The target was catabolite gene activator protein.

Target sequence: MKYDLLLEKISAQVKLSEEEKAFFLSRIQYKKIKRKQLYLQEGDVSRAITFVLSGCLKLYSIDRNGFEHILQFAPPGWWVGDMKSYIYQEPALLNIDAIYDSELAIIPKPELDDIYTRIPAFERFFRILAENAIAAYQQRLINNLSLPAKDRYSTFCELYPTLIMQLPQKMIASYIGVTPEFLSKMLKQQA

Starting nanobody (both chains numbered sequentially): QLQLQESGPGLVKPSETLSLTCTVSGGSLINPGDHLSWIRQPPGKGLEWIGFIEYSGSTNYNPSLKNRVTISVDTSKNQFSLKLSSVTAADTAVYYCARLDGGFQPRISRGQGTLVTVSS

The structures and binding effects described here, however plausible, were computed and not measured.

The CDR3 change L100->I ranked far higher than the starting design and became the parent. Leucine had packed against target L159 and P161, whereas isoleucine only grazed target E158 and L159, and binder L47 lost its backbone hydrogen bond to target S154. These contacts did not explain the gain, although a β-branched side chain may have supported the loop's conformation.

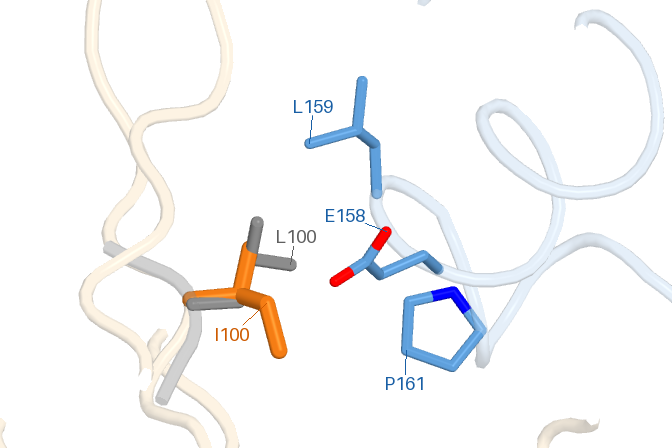
L100->I beside target E158, L159 and P161, with the old side chain gray, the new one orange and target residues blue. Throughout, dashed lines are the polar contacts of just the one model drawn; the text follows the consensus of the predictions, so the two can differ.

A mutant combining G103->S, F104->W, P106->A and I108->L in CDR3 scored far below the parent. No reliable binding pose emerged. In the parent, G103 paired its backbone with target W79, while F104 lay against target W79, V80, M83 and L129. This close fit may have been disrupted, though no single change could be blamed.

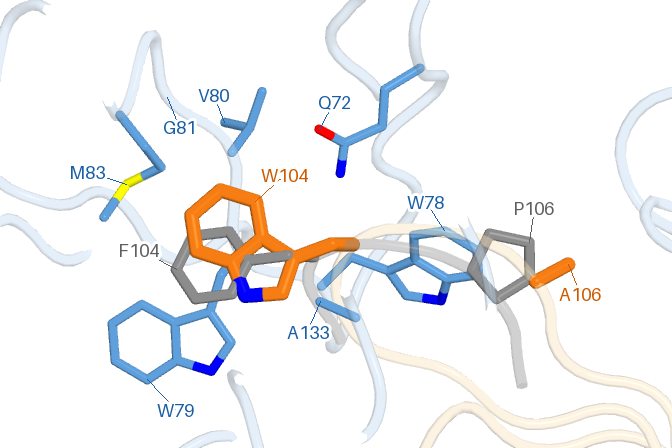
F104->W and P106->A with target Q72, W78, W79, V80 and M83.

In CDR1, P32->E was predicted to be very harmful. Proline had rested against target E8. Glutamate reached target L5 and made a backbone hydrogen bond to E8, but also brought two negative charges together, so repulsion was a likely cause. Binder N31 lost its contact with target A12 as well.

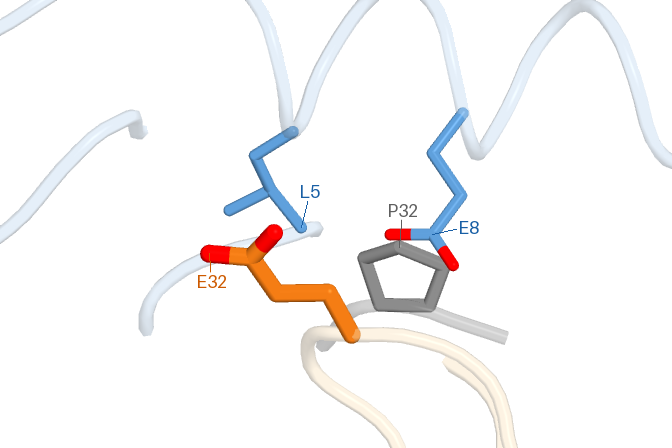
P32->E with target L5 and E8.

Together, F52->I in CDR2 and I100->V, G103->Y and P106->M in CDR3 ranked lower than the parent. The tyrosine gave up glycine's backbone bond to target W79 and instead met target Q13, F125, I128 and L129. The pose shifted, and CDR1 lost contacts including the salt bridge from D34 to target K9. The new packing apparently did not compensate.

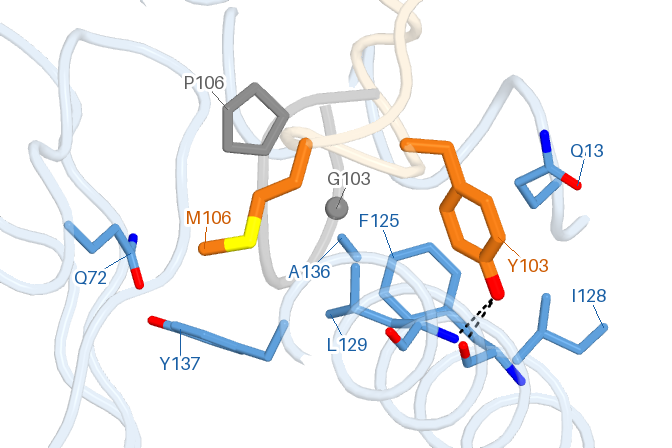
G103->Y and P106->M with target Q13, Q72, F125, L129 and Y137, the old binder overlaid on the new pose.

R107->Y in CDR3 scored about level with the parent and was not kept. Arginine had packed against target N132, while tyrosine only brushed N132 and A136. Gains elsewhere, near target L5 and K9, may have balanced the framework's lost contacts with target I164 and M165.

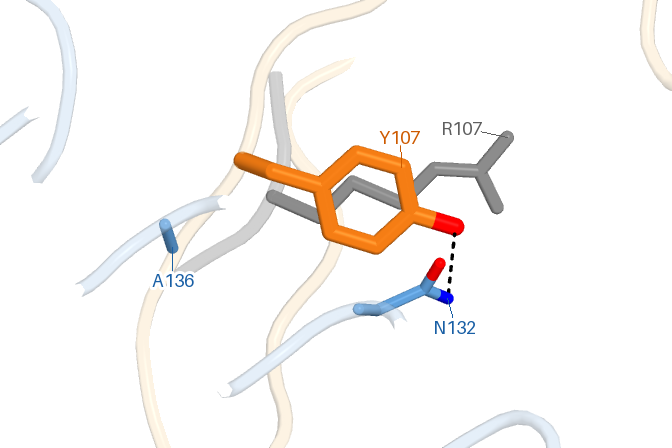
R107->Y with target N132 and A136.

The mutant carrying N31->S and D34->E in CDR1 with G102->F and F104->Y in CDR3 ranked far lower. It could not be placed on the target with confidence. A hydroxyl in the largely nonpolar site of binder F104, or a ring in place of G102, could have been responsible, but neither was tested alone.

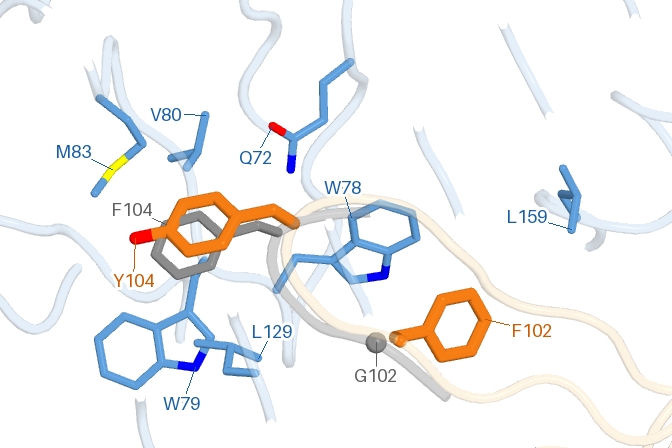
F104->Y and G102->F with target W78, W79, V80, M83 and L129.

On its own, I100->D scored far below the parent. The pose became uncertain. Isoleucine had sat at the edge of target E158 and L159, so aspartate probably put a poorly tolerated charge beside an acid and a nonpolar side chain.

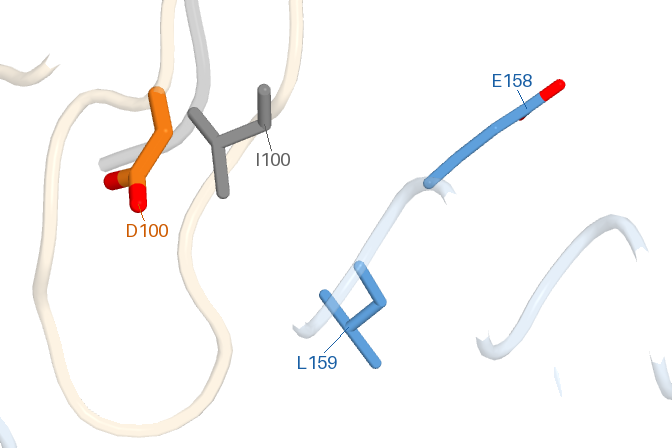
I100->D with target E158 and L159.

Combining F52->H, I100->V, G103->D and P106->L was predicted to be strongly harmful. Without a dependable pose, only the old contacts offered clues. Binder G103 had bonded to the backbone of target W79, and binder P106 had nestled among target W78, L159 and Y160. Larger side chains may have fitted these positions poorly.

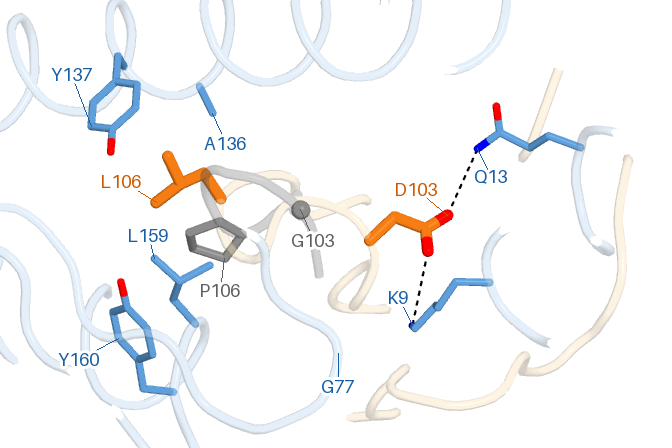
P106->L and G103->D with target K9, G77, Y137, L159 and Y160.

The CDR3 pair I100->G and Q105->L ranked far lower and gave no trustworthy pose. Glutamine had hydrogen-bonded to target Y137 and the backbone of target L71, which a leucine side chain cannot do, while glycine may have loosened the loop. The two effects were not separated.

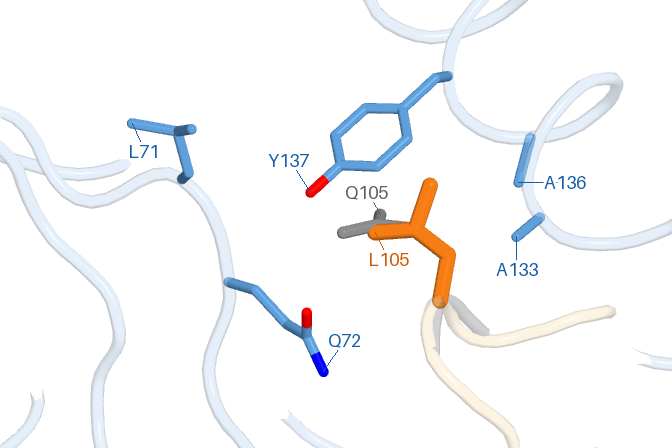
Q105->L with target L71, Q72, A133, A136 and Y137.

With N31->S in CDR1 and N60->G in CDR2, the mutant scored above the parent and replaced it. Serine touched target A12 more lightly than asparagine had, and position 60 made no lasting target contact before or after. Binder E54 gained packing against target T162, which may have helped, but the contacts at the changed positions did not account for the result.

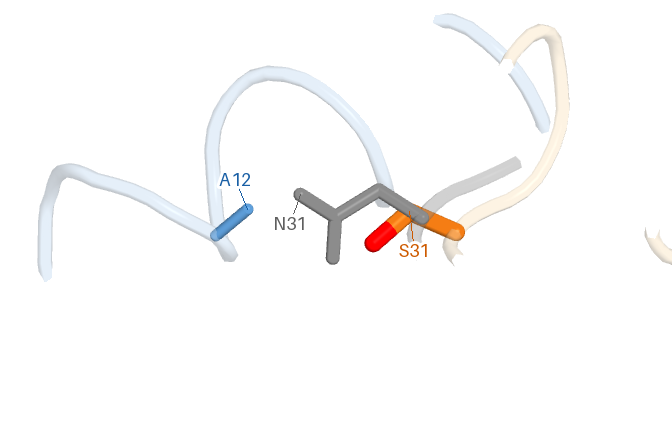
N31->S with target A12.

S31->M and G33->I in CDR1, joined by E54->D and G60->I in CDR2, ranked lower. Binder I33 packed against target L5, but M31 and I60 only skimmed the target. The shorter aspartate lost glutamate's contact with target T162, one possible contributor to the decline.

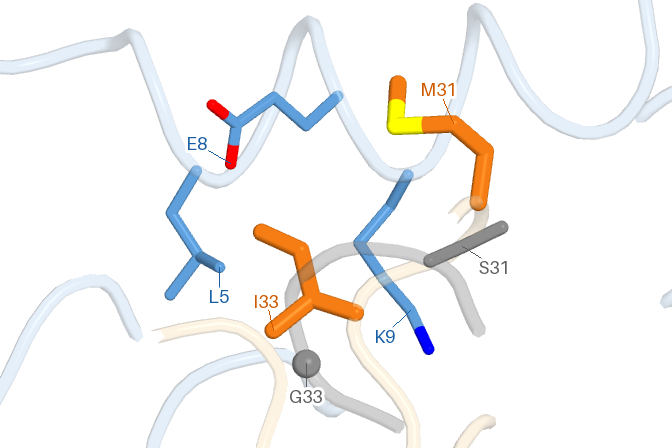
G33->I and S31->M with target L5, E8 and K9, the old binder overlaid on the new pose.

As a pair, G103->D and P106->L scored far below the parent. No convincing complex was modelled, so these two changes were damaging even without F52->H and I100->V. This suggested that the compact glycine, the proline or both were needed against the target strand bearing W78 and W79.

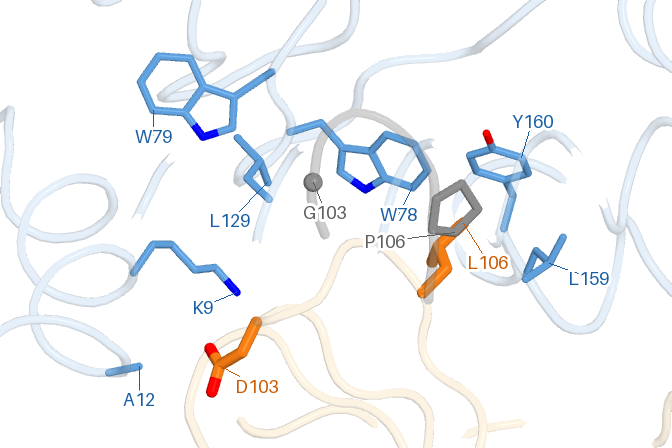
P106->L and G103->D with target K9, W78, W79, L159 and Y160.

A mutant spanning all three CDRs, with H35->V, G60->F, I100->S and Q105->Y, ranked far lower. The tyrosine reached additional target residues, packing against R140 and L159 and hydrogen-bonding to Y175, but glutamine's hydrogen bonds were gone. Valine lacked histidine's contact with target T162, serine made position 100 polar, and binder P106 lost target Y160. Any of these may have outweighed the added contacts.

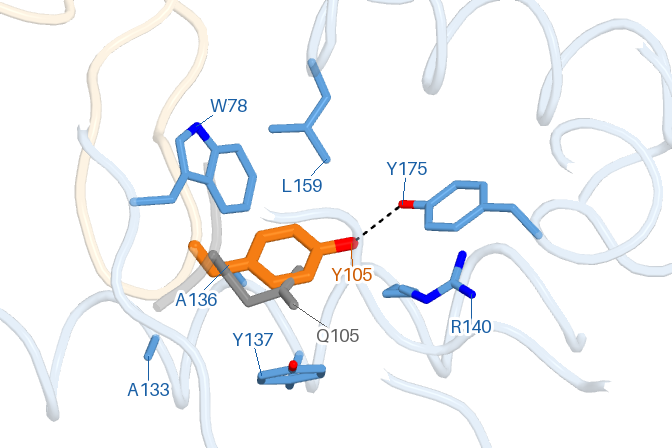
Q105->Y with target A133, A136, Y137, R140, L159 and Y175.

The single change P106->A was predicted to be highly harmful. Alanine still met target W78 and L159 but no longer reached Y160, and neighbouring binder Q105 lost its hydrogen bonds to target L71 and Y137. The proline ring probably both filled a hydrophobic site and held the adjoining backbone in place.

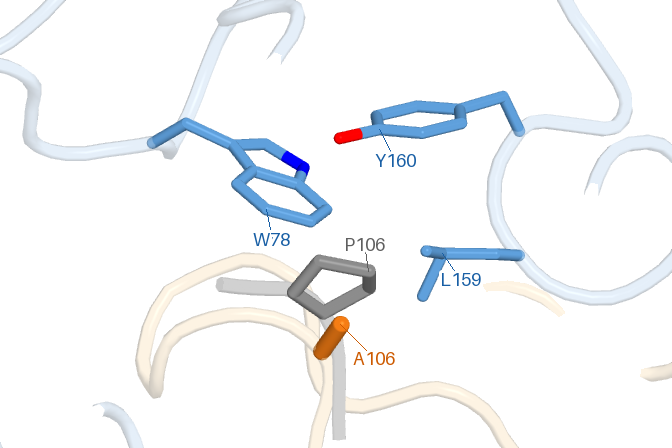
P106->A with target W78, L159 and Y160.

F104->N scored far below the parent. Asparagine contacted target W78 and W79, bonding to the latter's backbone, but did not reach target V80, M83 or L129 as the phenyl ring had. The flanking binder residues G103 and Q105 also lost their hydrogen bonds to the target. The ring thus appeared to anchor this whole stretch of CDR3.

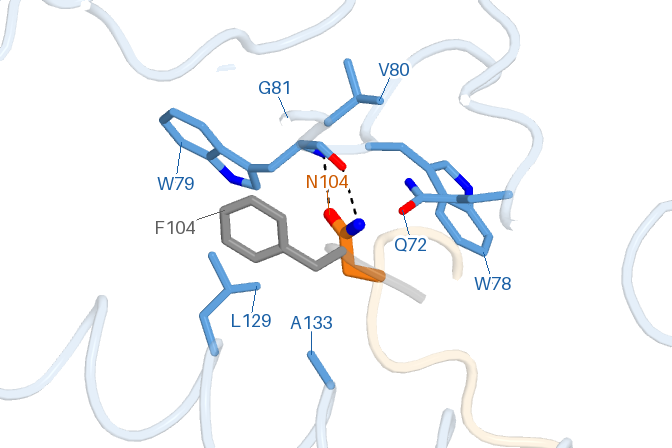
F104->N with target Q72, W78, W79, V80 and L129.

F52->H in CDR2, together with A98->R, D101->E and R107->Y in CDR3, ranked higher, and all four changes were carried forward. Where alanine had made no stable contact, R98 formed a salt bridge with target E158. Binder H52 kept target P161 but lost T162, binder E101 grazed target Q13 and N132, and binder Y107 packed against N132 as arginine had. In CDR1, S31 and H35 gained hydrogen bonds to target K9 and the E158 backbone, respectively. The salt bridge was a plausible source of the gain, but was not isolated.

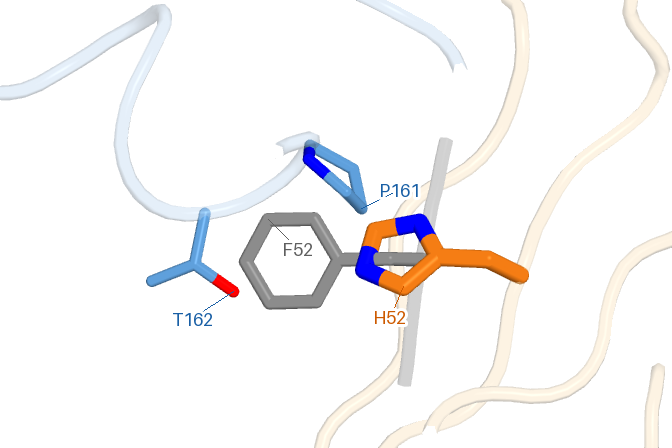
F52->H with target P161 and T162.

Q105->G was predicted to be harmless, with no clear benefit, and the parent was retained. Glycine gave up the hydrogen bonds to target L71 and Y137, while the backbone of binder F104 switched its bond from target Q72 to Y137. The glutamine side chain was therefore dispensable in this parent, hinting that the earlier mutants changing both 100 and 105 may have suffered for reasons other than its loss.

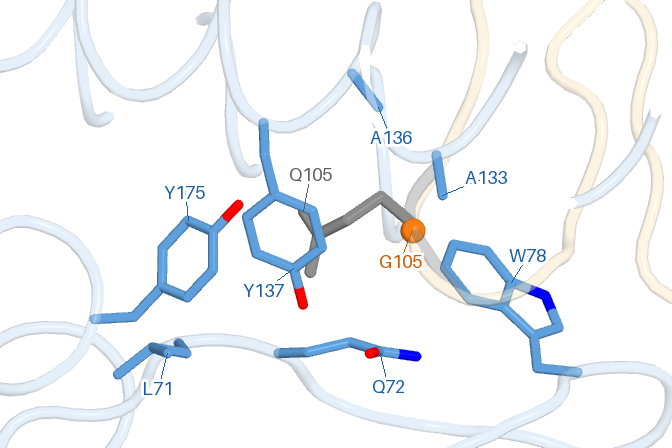
Q105->G with target L71, Q72, W78, A136 and Y137.

The mutant with S31->M in CDR1 and Y55->H in CDR2 ranked lower than the parent. Methionine packed along the target helix at E8, K9 and A12 but gave up serine's hydrogen bond to K9. Histidine scarcely reached target E8, with which tyrosine had both packed and hydrogen-bonded. Binder E54 and G102 lost hydrogen bonds too, so the extra nonpolar contact seemed a poor exchange.

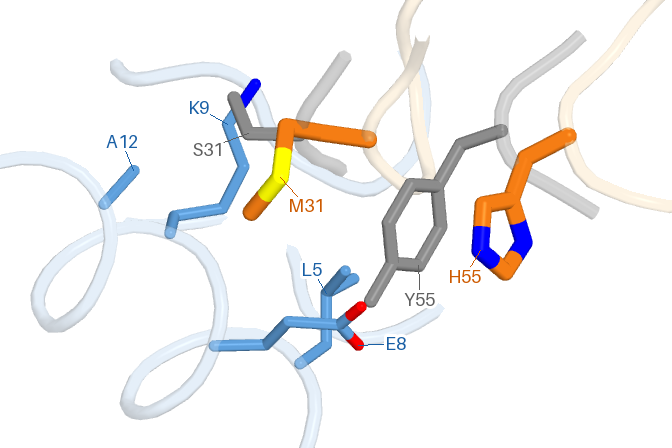
S31->M and Y55->H with target L5, E8, K9 and A12.

The best design overall carried N31->S, F52->H, N60->G, A98->R, L100->I, D101->E and R107->Y. It ranked far higher than the start, and its interface was predicted with confidence.

Its sequence: QLQLQESGPGLVKPSETLSLTCTVSGGSLISPGDHLSWIRQPPGKGLEWIGHIEYSGSTGYNPSLKNRVTISVDTSKNQFSLKLSSVTAADTAVYYCRRIEGGFQPYISRGQGTLVTVSS

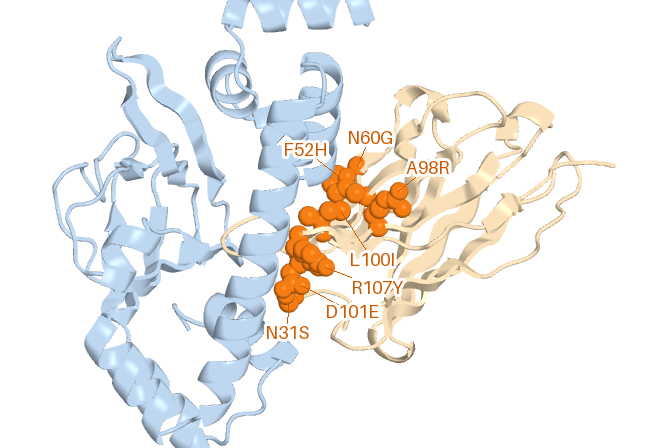
The whole final complex, with the target pale blue, the binder pale orange and side chains that differ from the start as orange spheres.

The predictions favored a binder built around CDR3, with glycine at 103 pairing with the backbone of target W79, phenylalanine at 104 against target W79, V80, M83 and L129, and proline at 106 against target W78, L159 and Y160. Isoleucine was preferred at binder position 100 despite its light contact, whereas 105 tolerated glycine and 107 accepted arginine or tyrosine. Around this core, the favored design met the target's charges with polar partners: S31 and D34 for target K9, Y55 for target E8, and R98 for target E158. The predictions disfavored acidic residues at binder positions 32 and 100, near target E8 and E158, as well as asparagine at 104 and alanine at 106. Larger residues at 102 or 103 also fared poorly, though they were only tried alongside other changes.